Interviewer: The starting design is a nanobody with this sequence: QVQLVESGGGLVQAGDSLRLSCAASGRIPGIKFAGWFRQALGKEREFVAVIETETNETYYTDSVKGRFTISRDNAKNTVYLQMNSLKPEDTAVYYCARMRPTTYSPSSGYKYDYYWGQGTQVTVSS

Its target is the archaeal large ribosomal subunit protein eL30: MADIGKAIRMAVDTGKVEFGAKSALRLARSGEVRLIVVSKNCPKKFKQDIAYYSNLSKTIVYEFDGTSMELGSLCGKPFPVSALNIHDPGNSNVLELVK

Predicted complex (target, then binder):
């Protein structure tokens, strides 16, 4: 639990990430992303579509055990994050932890 | 006490532009983000745009990306929101904010203190 949170934050701090559920959907369709993290309260329609296209593109989707406000706080941001898109995990082992 | 004063709101037609300004009467120690939130009638206050004060990195909610631009003038202690291609769904009271991190936890990240302005009404008619 705590290890996955630290790994997510490390990816944000040292890697390349993109915020937003619309971006997550675009990336789920293209597969041009290493990991999509969704908050527990991410709107159901976005979660369903992201899961569907990510399965087709073989993109891993991880559901963070927290709200969008909690995911935002974990990422060091003062706004809710419904989806976090990780292009490059940087120094993080997050990709190993979600497999 | 530091006061945040928004200006630039008003009634406009769909497709018009507006520029909001938010001047602070002084500096609040430890501010890491400045930004704009909005609250439409009967809805919760929502994030619109923020700018990180040290890096000038900007973040936007999905519905305004490509239409709104946040900027700041540090010398004037002022934050701006340029709103282009306004839509009726942008109608809301717009609040400026300054955000200071309070507590960091590796498992839960930062919590923020929010310092709010009084709000300025933006009404976009079709």
């Amino acid at each position: 639990m705590a290890d996955i949170g630290k790994a997510i934050r490390m990816a944000v701090d040292t890697g390349k990430v993109e915020f937003g559920a619309k971006s997550a959907l675009r990336l789920a369709r293209s597969g041009e992303v290493r990991l999509i993290v969704v908050s527990k309260n991410c709107p159901k329609k976005f979660k369903q579509d992201i899961a569907y296209y990510s399965n087709l593109s073989k993109t891993i989707v991880y559901e963070f055990d927290g709200t969008s406000m909690e995911l935002g706080s974990l990422c060091g941001k003062p706004f809710p994050v419904s989806a976090l898109n990780i292009h490059d995990p940087g120094n993080s082992n997050v990709l190993e932890l979600v497999k | 006490q530091v006061q945040l004063v928004e200006s630039g709101g008003g009634l406009v037609q769909a497709g018009d532009s507006l520029r909001l300004s938010c001047a602070a009467s002084g500096r609040i120690p430890g501010i890491k983000f400045a930004g704009w939130f909005r609250q439409a009638l009967g809805k919760e206050r929502e994030f619109v745009a923020v700018i990180e004060t040290e890096t000038n990195e900007t973040y936007y909610t999905d519905s305004v990306k490509g239409r709104f631009t946040i900027s700041r003038d540090n010398a004037k202690n002022t934050v701006y929101l340029q709103m282009n291609s306004l839509k009726p769904e942008d109608t809301a009271v717009y609040y400026c904010a300054r955000m200071r991190p309070t507590t960091y936890s590796p498992s839960s990240g930062y919590k923020y203190d929010y310092y709010w302005g009084q709000g300025t009404q933006v009404t976009v008619s079709s």

How does the nanobody sit?

Designer: All structures and binding effects here are computed, not measured. Numbering runs sequentially along each chain, without an antibody scheme.

The binder gathers around a target loop. Its Phe33, Met99, Tyr112 and Tyr114 meet target Pro78, while its Phe47, Val50 and Tyr59 cover target Phe79. Framework residues Asp62 and Lys65 hydrogen-bond to the target backbone at Lys22 and Phe19. In CDR3, Pro106 and Tyr110 reach the target's helices.

Interviewer: What do the binder changes Y110H and Y112D do?

Designer: Predicted binding is far weaker, with no reliable placement. The tyrosines contact target Arg9, Ser73 and Gly76 through Pro78. Losing their broad rings may be responsible, but the effects can't be separated.

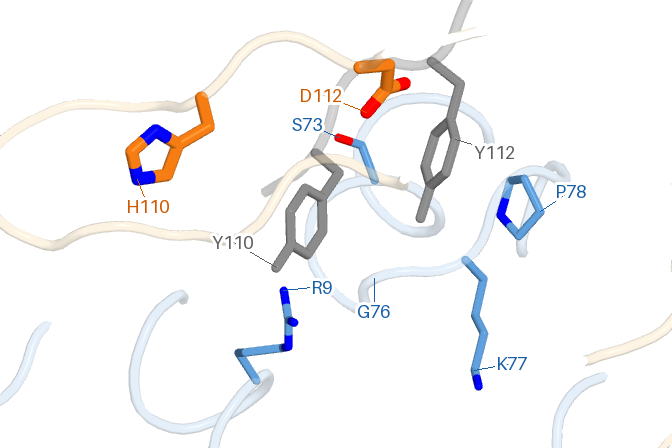
Y110H and Y112D near target Arg9, Ser73 and Pro78, with old side chains gray, new ones orange and target residues blue. Throughout, dashed lines are the polar contacts of just the one model drawn; a bond that most other predictions lack is treated as absent in the text.

Interviewer: And Y112D with Y114K?

Designer: That variant ranks far worse, and its position is uncertain. Both tyrosines hydrogen-bond to the target loop's backbone, and charged replacements probably suit the surface around Pro78 poorly.

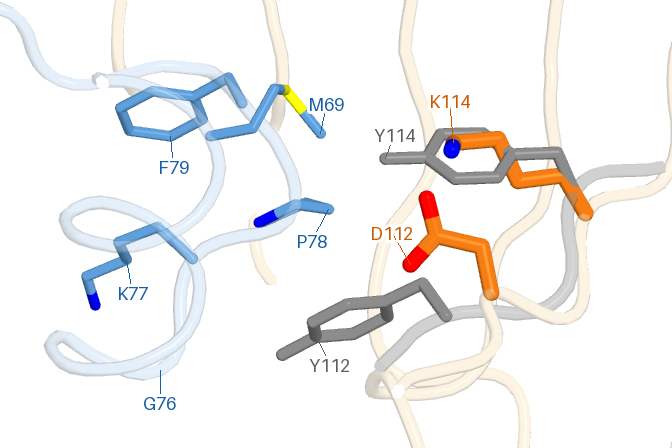
Y112D and Y114K, laid onto the earlier pose, near target Gly76 through Phe79.

Interviewer: What about Y59M, Y104E and Y112V?

Designer: They are predicted to diminish binding greatly, and the binder sits differently. Tyr59 in CDR2 lies against target Phe19, Lys77 and Phe79, whereas methionine meets Ser68 and Pro80. Binder Val112 lacks tyrosine's hydrogen bond to target Gly76, and Glu104 finds no lasting partner.

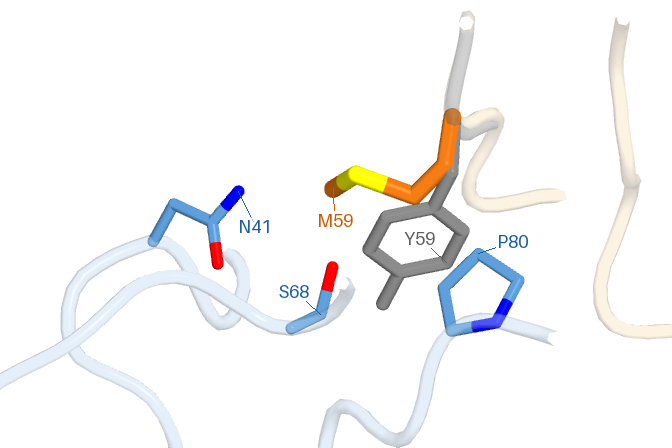
Y59M near target Ser68 and Pro80, with the old binder laid onto the new pose.

Interviewer: How do Y59Q, S108Q and Y114W fare?

Designer: Predicted binding is weaker. Binder Gln59 keeps only target Phe79, losing the hydrogen bond to Lys77. Trp114 touches target Pro78 without bonding to its backbone, and Gln108 stays peripheral. The missing bonds plausibly contribute.

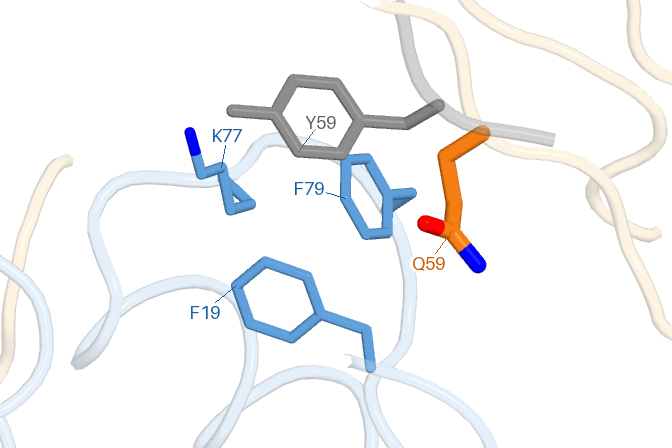
Y59Q beside target Phe19, Lys77 and Phe79.

Interviewer: And Y59V with S108L?

Designer: The pair ranks far worse, with no dependable pose. Binder Ser108 only grazes the target, so I suspect the loss of Tyr59, whose reach and hydroxyl valine lacks.

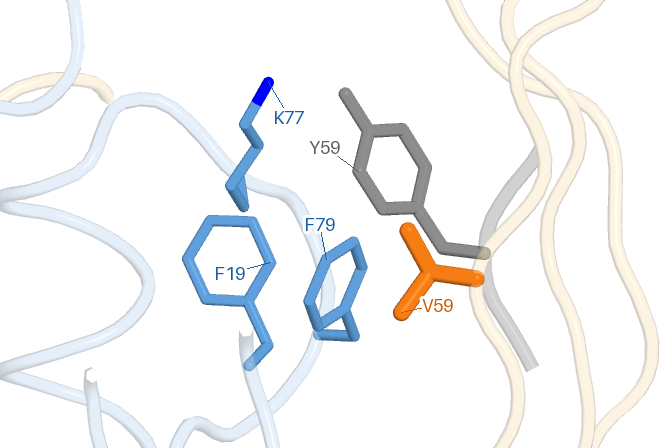
Y59V beside target Phe19, Lys77 and Phe79.

Interviewer: What happens with Y112Q and Y114K?

Designer: Predicted binding is much weaker. Binder Gln112 retains only target Pro78, Lys114 hardly reaches it, and both hydrogen bonds to the loop disappear. Binder Tyr110 also loses its backbone bonds to target Ser73, suggesting that the disruption spreads along CDR3.

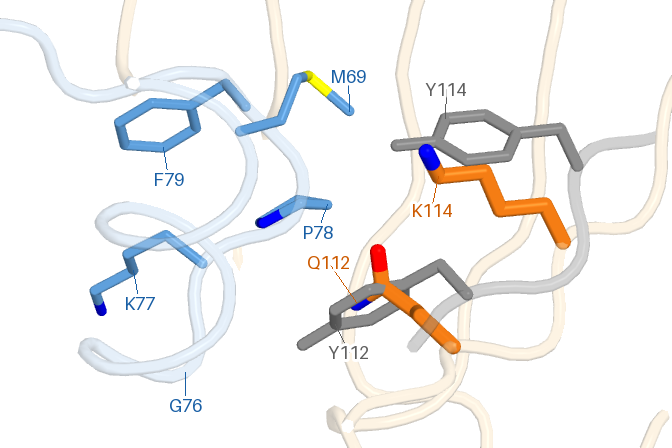
Y112Q and Y114K near target Met69 and Gly76 through Phe79.

Interviewer: And S108A with G109K?

Designer: It ranks about the same, so the starting design remains the template, the best so far. Both positions skim the target before and after, which may explain the tolerance. Binder Pro106 loses contact with target Lys6 at no evident cost.

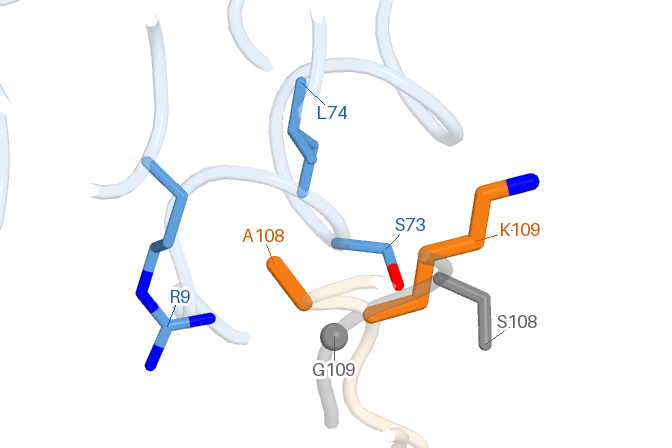
S108A and G109K near target Arg9, Ser73 and Leu74, with the old binder laid onto the new pose.

Interviewer: What about P106L and Y112W?

Designer: Together they are predicted to boost binding, and both enter the template. Binder Trp112 still covers target Gly76 through Pro78, but bonds to the backbone of Lys77 instead of Gly76. Leu106 only brushes target Lys6, so the larger ring may be what helps, though no variant isolates it.

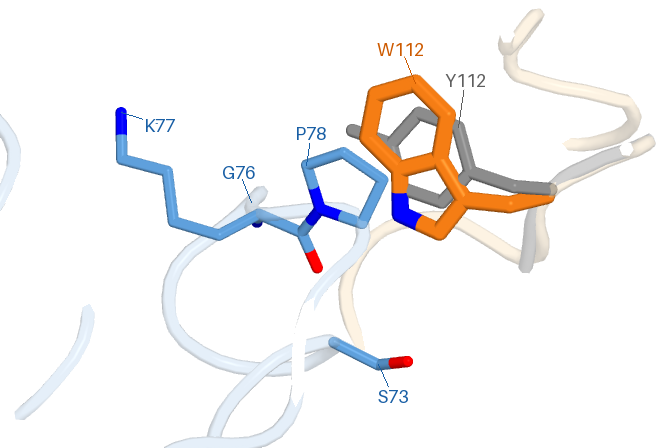
Y112W beside target Ser73, Gly76, Lys77 and Pro78.

Interviewer: How do F33K, M99W and Y104S compare?

Designer: They rank far worse, leaving the placement unresolved. Binder Phe33 and Met99 both rest against target Pro78, where a charge or extra bulk may fit badly. Tyr104 has little contact to lose.

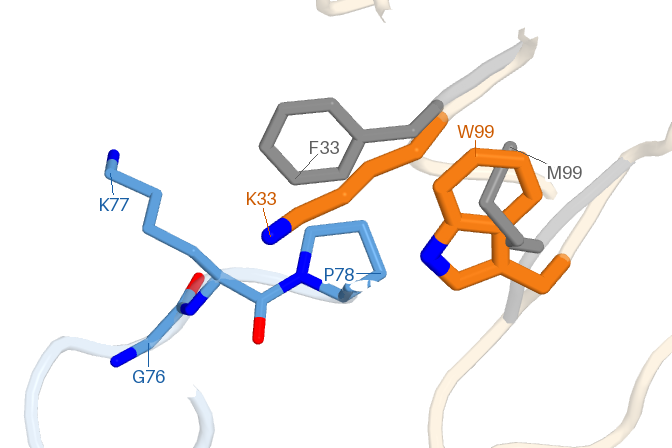
F33K and M99W, laid onto the earlier pose, near target Gly76 through Pro78.

Interviewer: And F33M with Y110R?

Designer: Predicted binding is weaker. Binder Met33 keeps touching target Pro78, and Arg110 touches target Gly76 as the template's tyrosine does. However, it puts a positive charge near target Arg9. That repulsion may outweigh a new salt bridge from binder Glu52 to target Lys77.

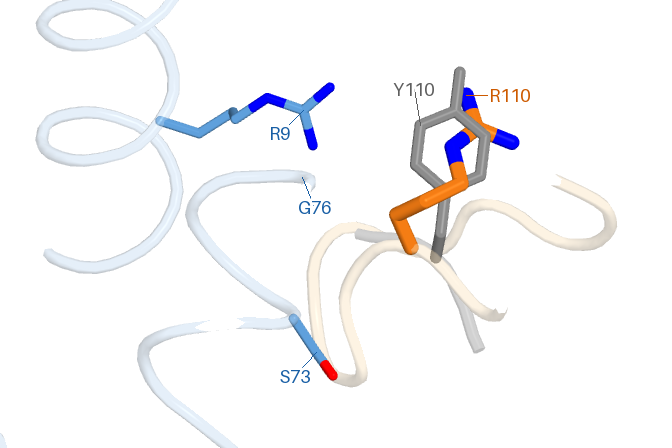
Y110R near target Arg9, Ser73 and Gly76.

Interviewer: What do Y104V and Y110T do?

Designer: This variant ranks better and becomes the template. Binder Thr110 gives up target Gly76 but hydrogen-bonds to Arg9 and adds backbone pairing with Ser73. A small hydroxyl-bearing residue seems to suit this spot. Val104, like the tyrosine before it, scarcely meets target Arg9.

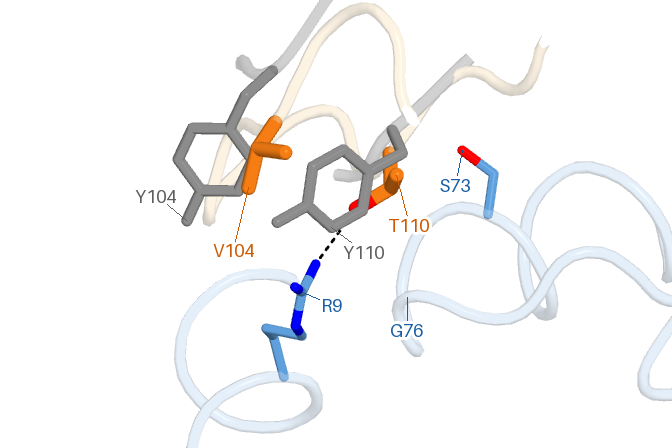
Y110T and Y104V near target Arg9, Ser73 and Gly76.

Interviewer: And F33L, L106F and S107G?

Designer: They are predicted to diminish binding sharply. The template's Leu106 now rests against target Lys6 and Arg9, contacts that phenylalanine loses. Binder Trp112 also loses its bond to target Lys77, while Leu33 keeps target Pro78 and Gly107 stays marginal. Loosening of CDR3 is a possible cause.

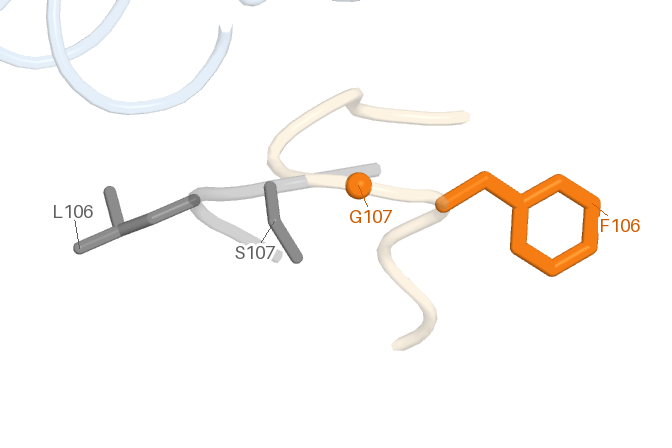
L106F and S107G, with the old binder laid onto the new pose and no target residue close enough to draw.

Interviewer: What about L106E, K111Q and W112G?

Designer: Predicted binding is far weaker. The binder shifts, and none of the new residues holds a contact. Glycine removes the whole ring covering target Gly76 through Pro78, probably the heaviest loss. Hydrogen bonds to target Arg9, Phe19 and Ala21 go too.

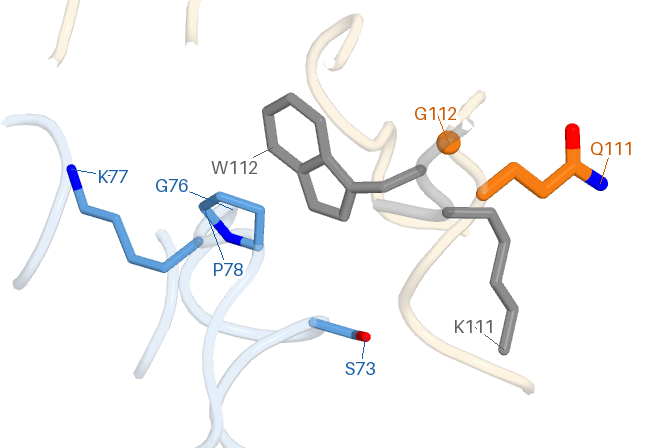
W112G and K111Q near target Ser73 and Gly76 through Pro78.

Interviewer: And S107T with T110Y?

Designer: That ranks worse. Binder Tyr110 preserves the backbone bonds to target Ser73 but leans on Arg9 without threonine's hydrogen bond. Position 107 has little contact either way, which suggests that this bond matters.

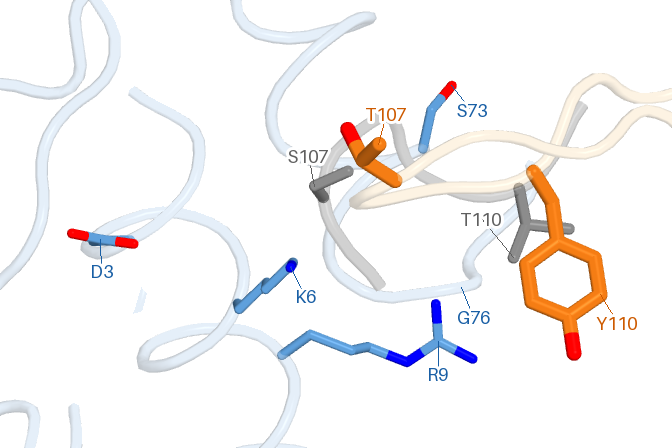
T110Y and S107T near target Lys6, Arg9 and Ser73.

Interviewer: How about G109R, T110I and Y114V?

Designer: Predicted binding is weaker. Binder Ile110 has no hydroxyl for target Arg9, and Val114 loses tyrosine's hold on target Pro78. New contacts, from binder Arg109 to target Leu74 and binder Ser108 to Arg9, apparently don't compensate.

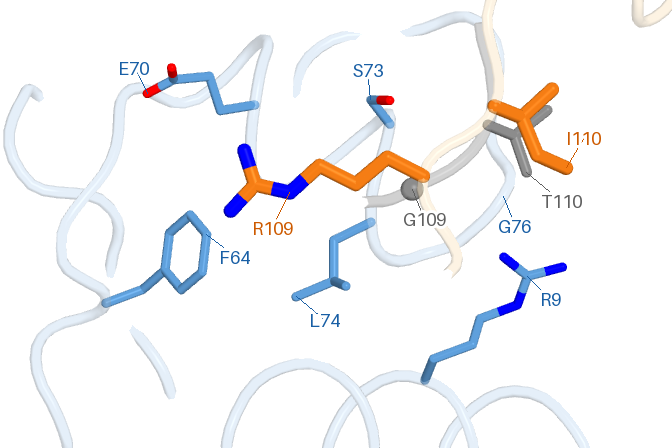
T110I and G109R near target Arg9, Ser73, Leu74 and Gly76.

Interviewer: And L106Y with G109A?

Designer: Predicted binding is essentially unchanged, and the template stays. Binder Tyr106 loses leucine's contacts with target Lys6 and Arg9, while Ala109 settles against target Ser73. Hydrogen bonds appear elsewhere, to target Ser23 and Arg9, so gains and losses may cancel.

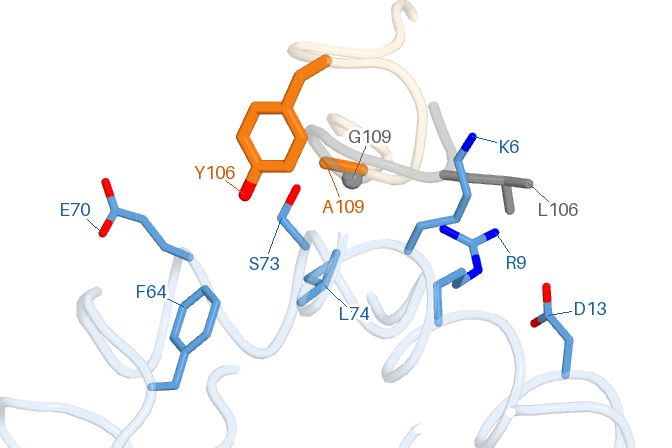
G109A and L106Y near target Lys6, Arg9 and Ser73.

Interviewer: What do S105N, L106R and S108T do?

Designer: Predicted binding is stronger, and all three are kept. Binder Arg106 leaves target Lys6, still lies against Arg9 and forms a salt bridge with target Asp13. That attraction plausibly outweighs the like charge of Arg9. Binder Asn105 and Thr108 remain at the fringe, though they may contribute.

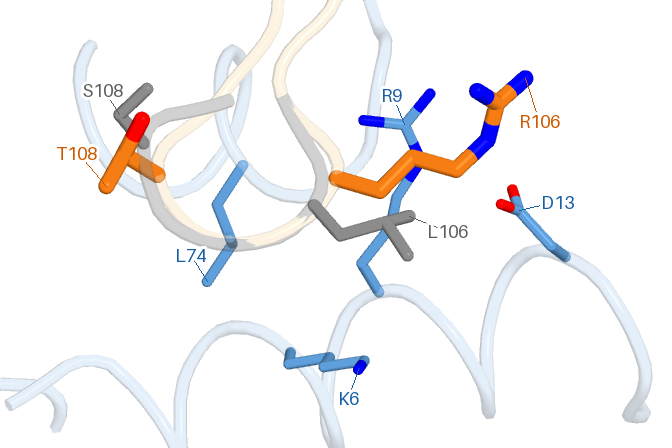
L106R and S108T near target Lys6, Arg9, Asp13 and Leu74.

Interviewer: Which design is best overall?

Designer: That latest variant, which ranks far better than the start and has a confidently predicted interface. It carries Y104V, S105N, P106R, S108T, Y110T and Y112W: QVQLVESGGGLVQAGDSLRLSCAASGRIPGIKFAGWFRQALGKEREFVAVIETETNETYYTDSVKGRFTISRDNAKNTVYLQMNSLKPEDTAVYYCARMRPTTVNRSTGTKWDYYWGQGTQVTVSS

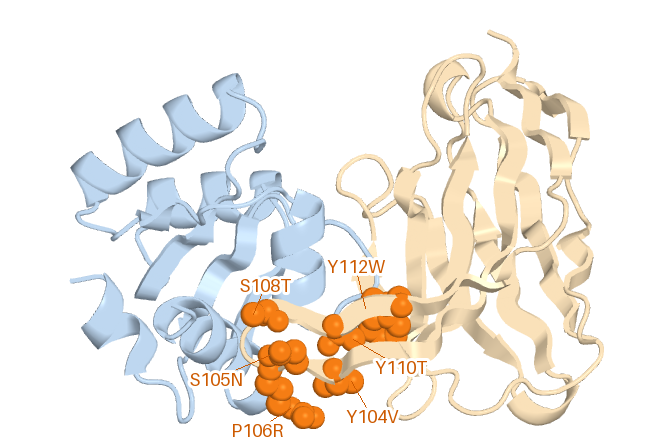
The final complex, with the target pale blue, the binder pale orange and side chains that differ from the start as orange spheres.

Interviewer: What does this target want from a binder?

Designer: The changes come in groups, so individual preferences are inferred. The predictions favor a largely aromatic cradle for target Pro78 and Phe79: binder Phe33, Phe47, Val50 and Met99, plus Tyr59, Trp112 and Tyr114, whose ring-bearing side chains can also hydrogen-bond. Binder Asp62 and Lys65 hold the target backbone alongside.

At the target's helices, they favor threonine at binder position 110, bonding to Arg9 and Ser73, and arginine at 106, reaching Asp13. Binder positions 108 and 109 appear more tolerant. They disfavor small or charged replacements in the cradle, and a positive charge at 110, where it faces target Arg9 without an acidic partner.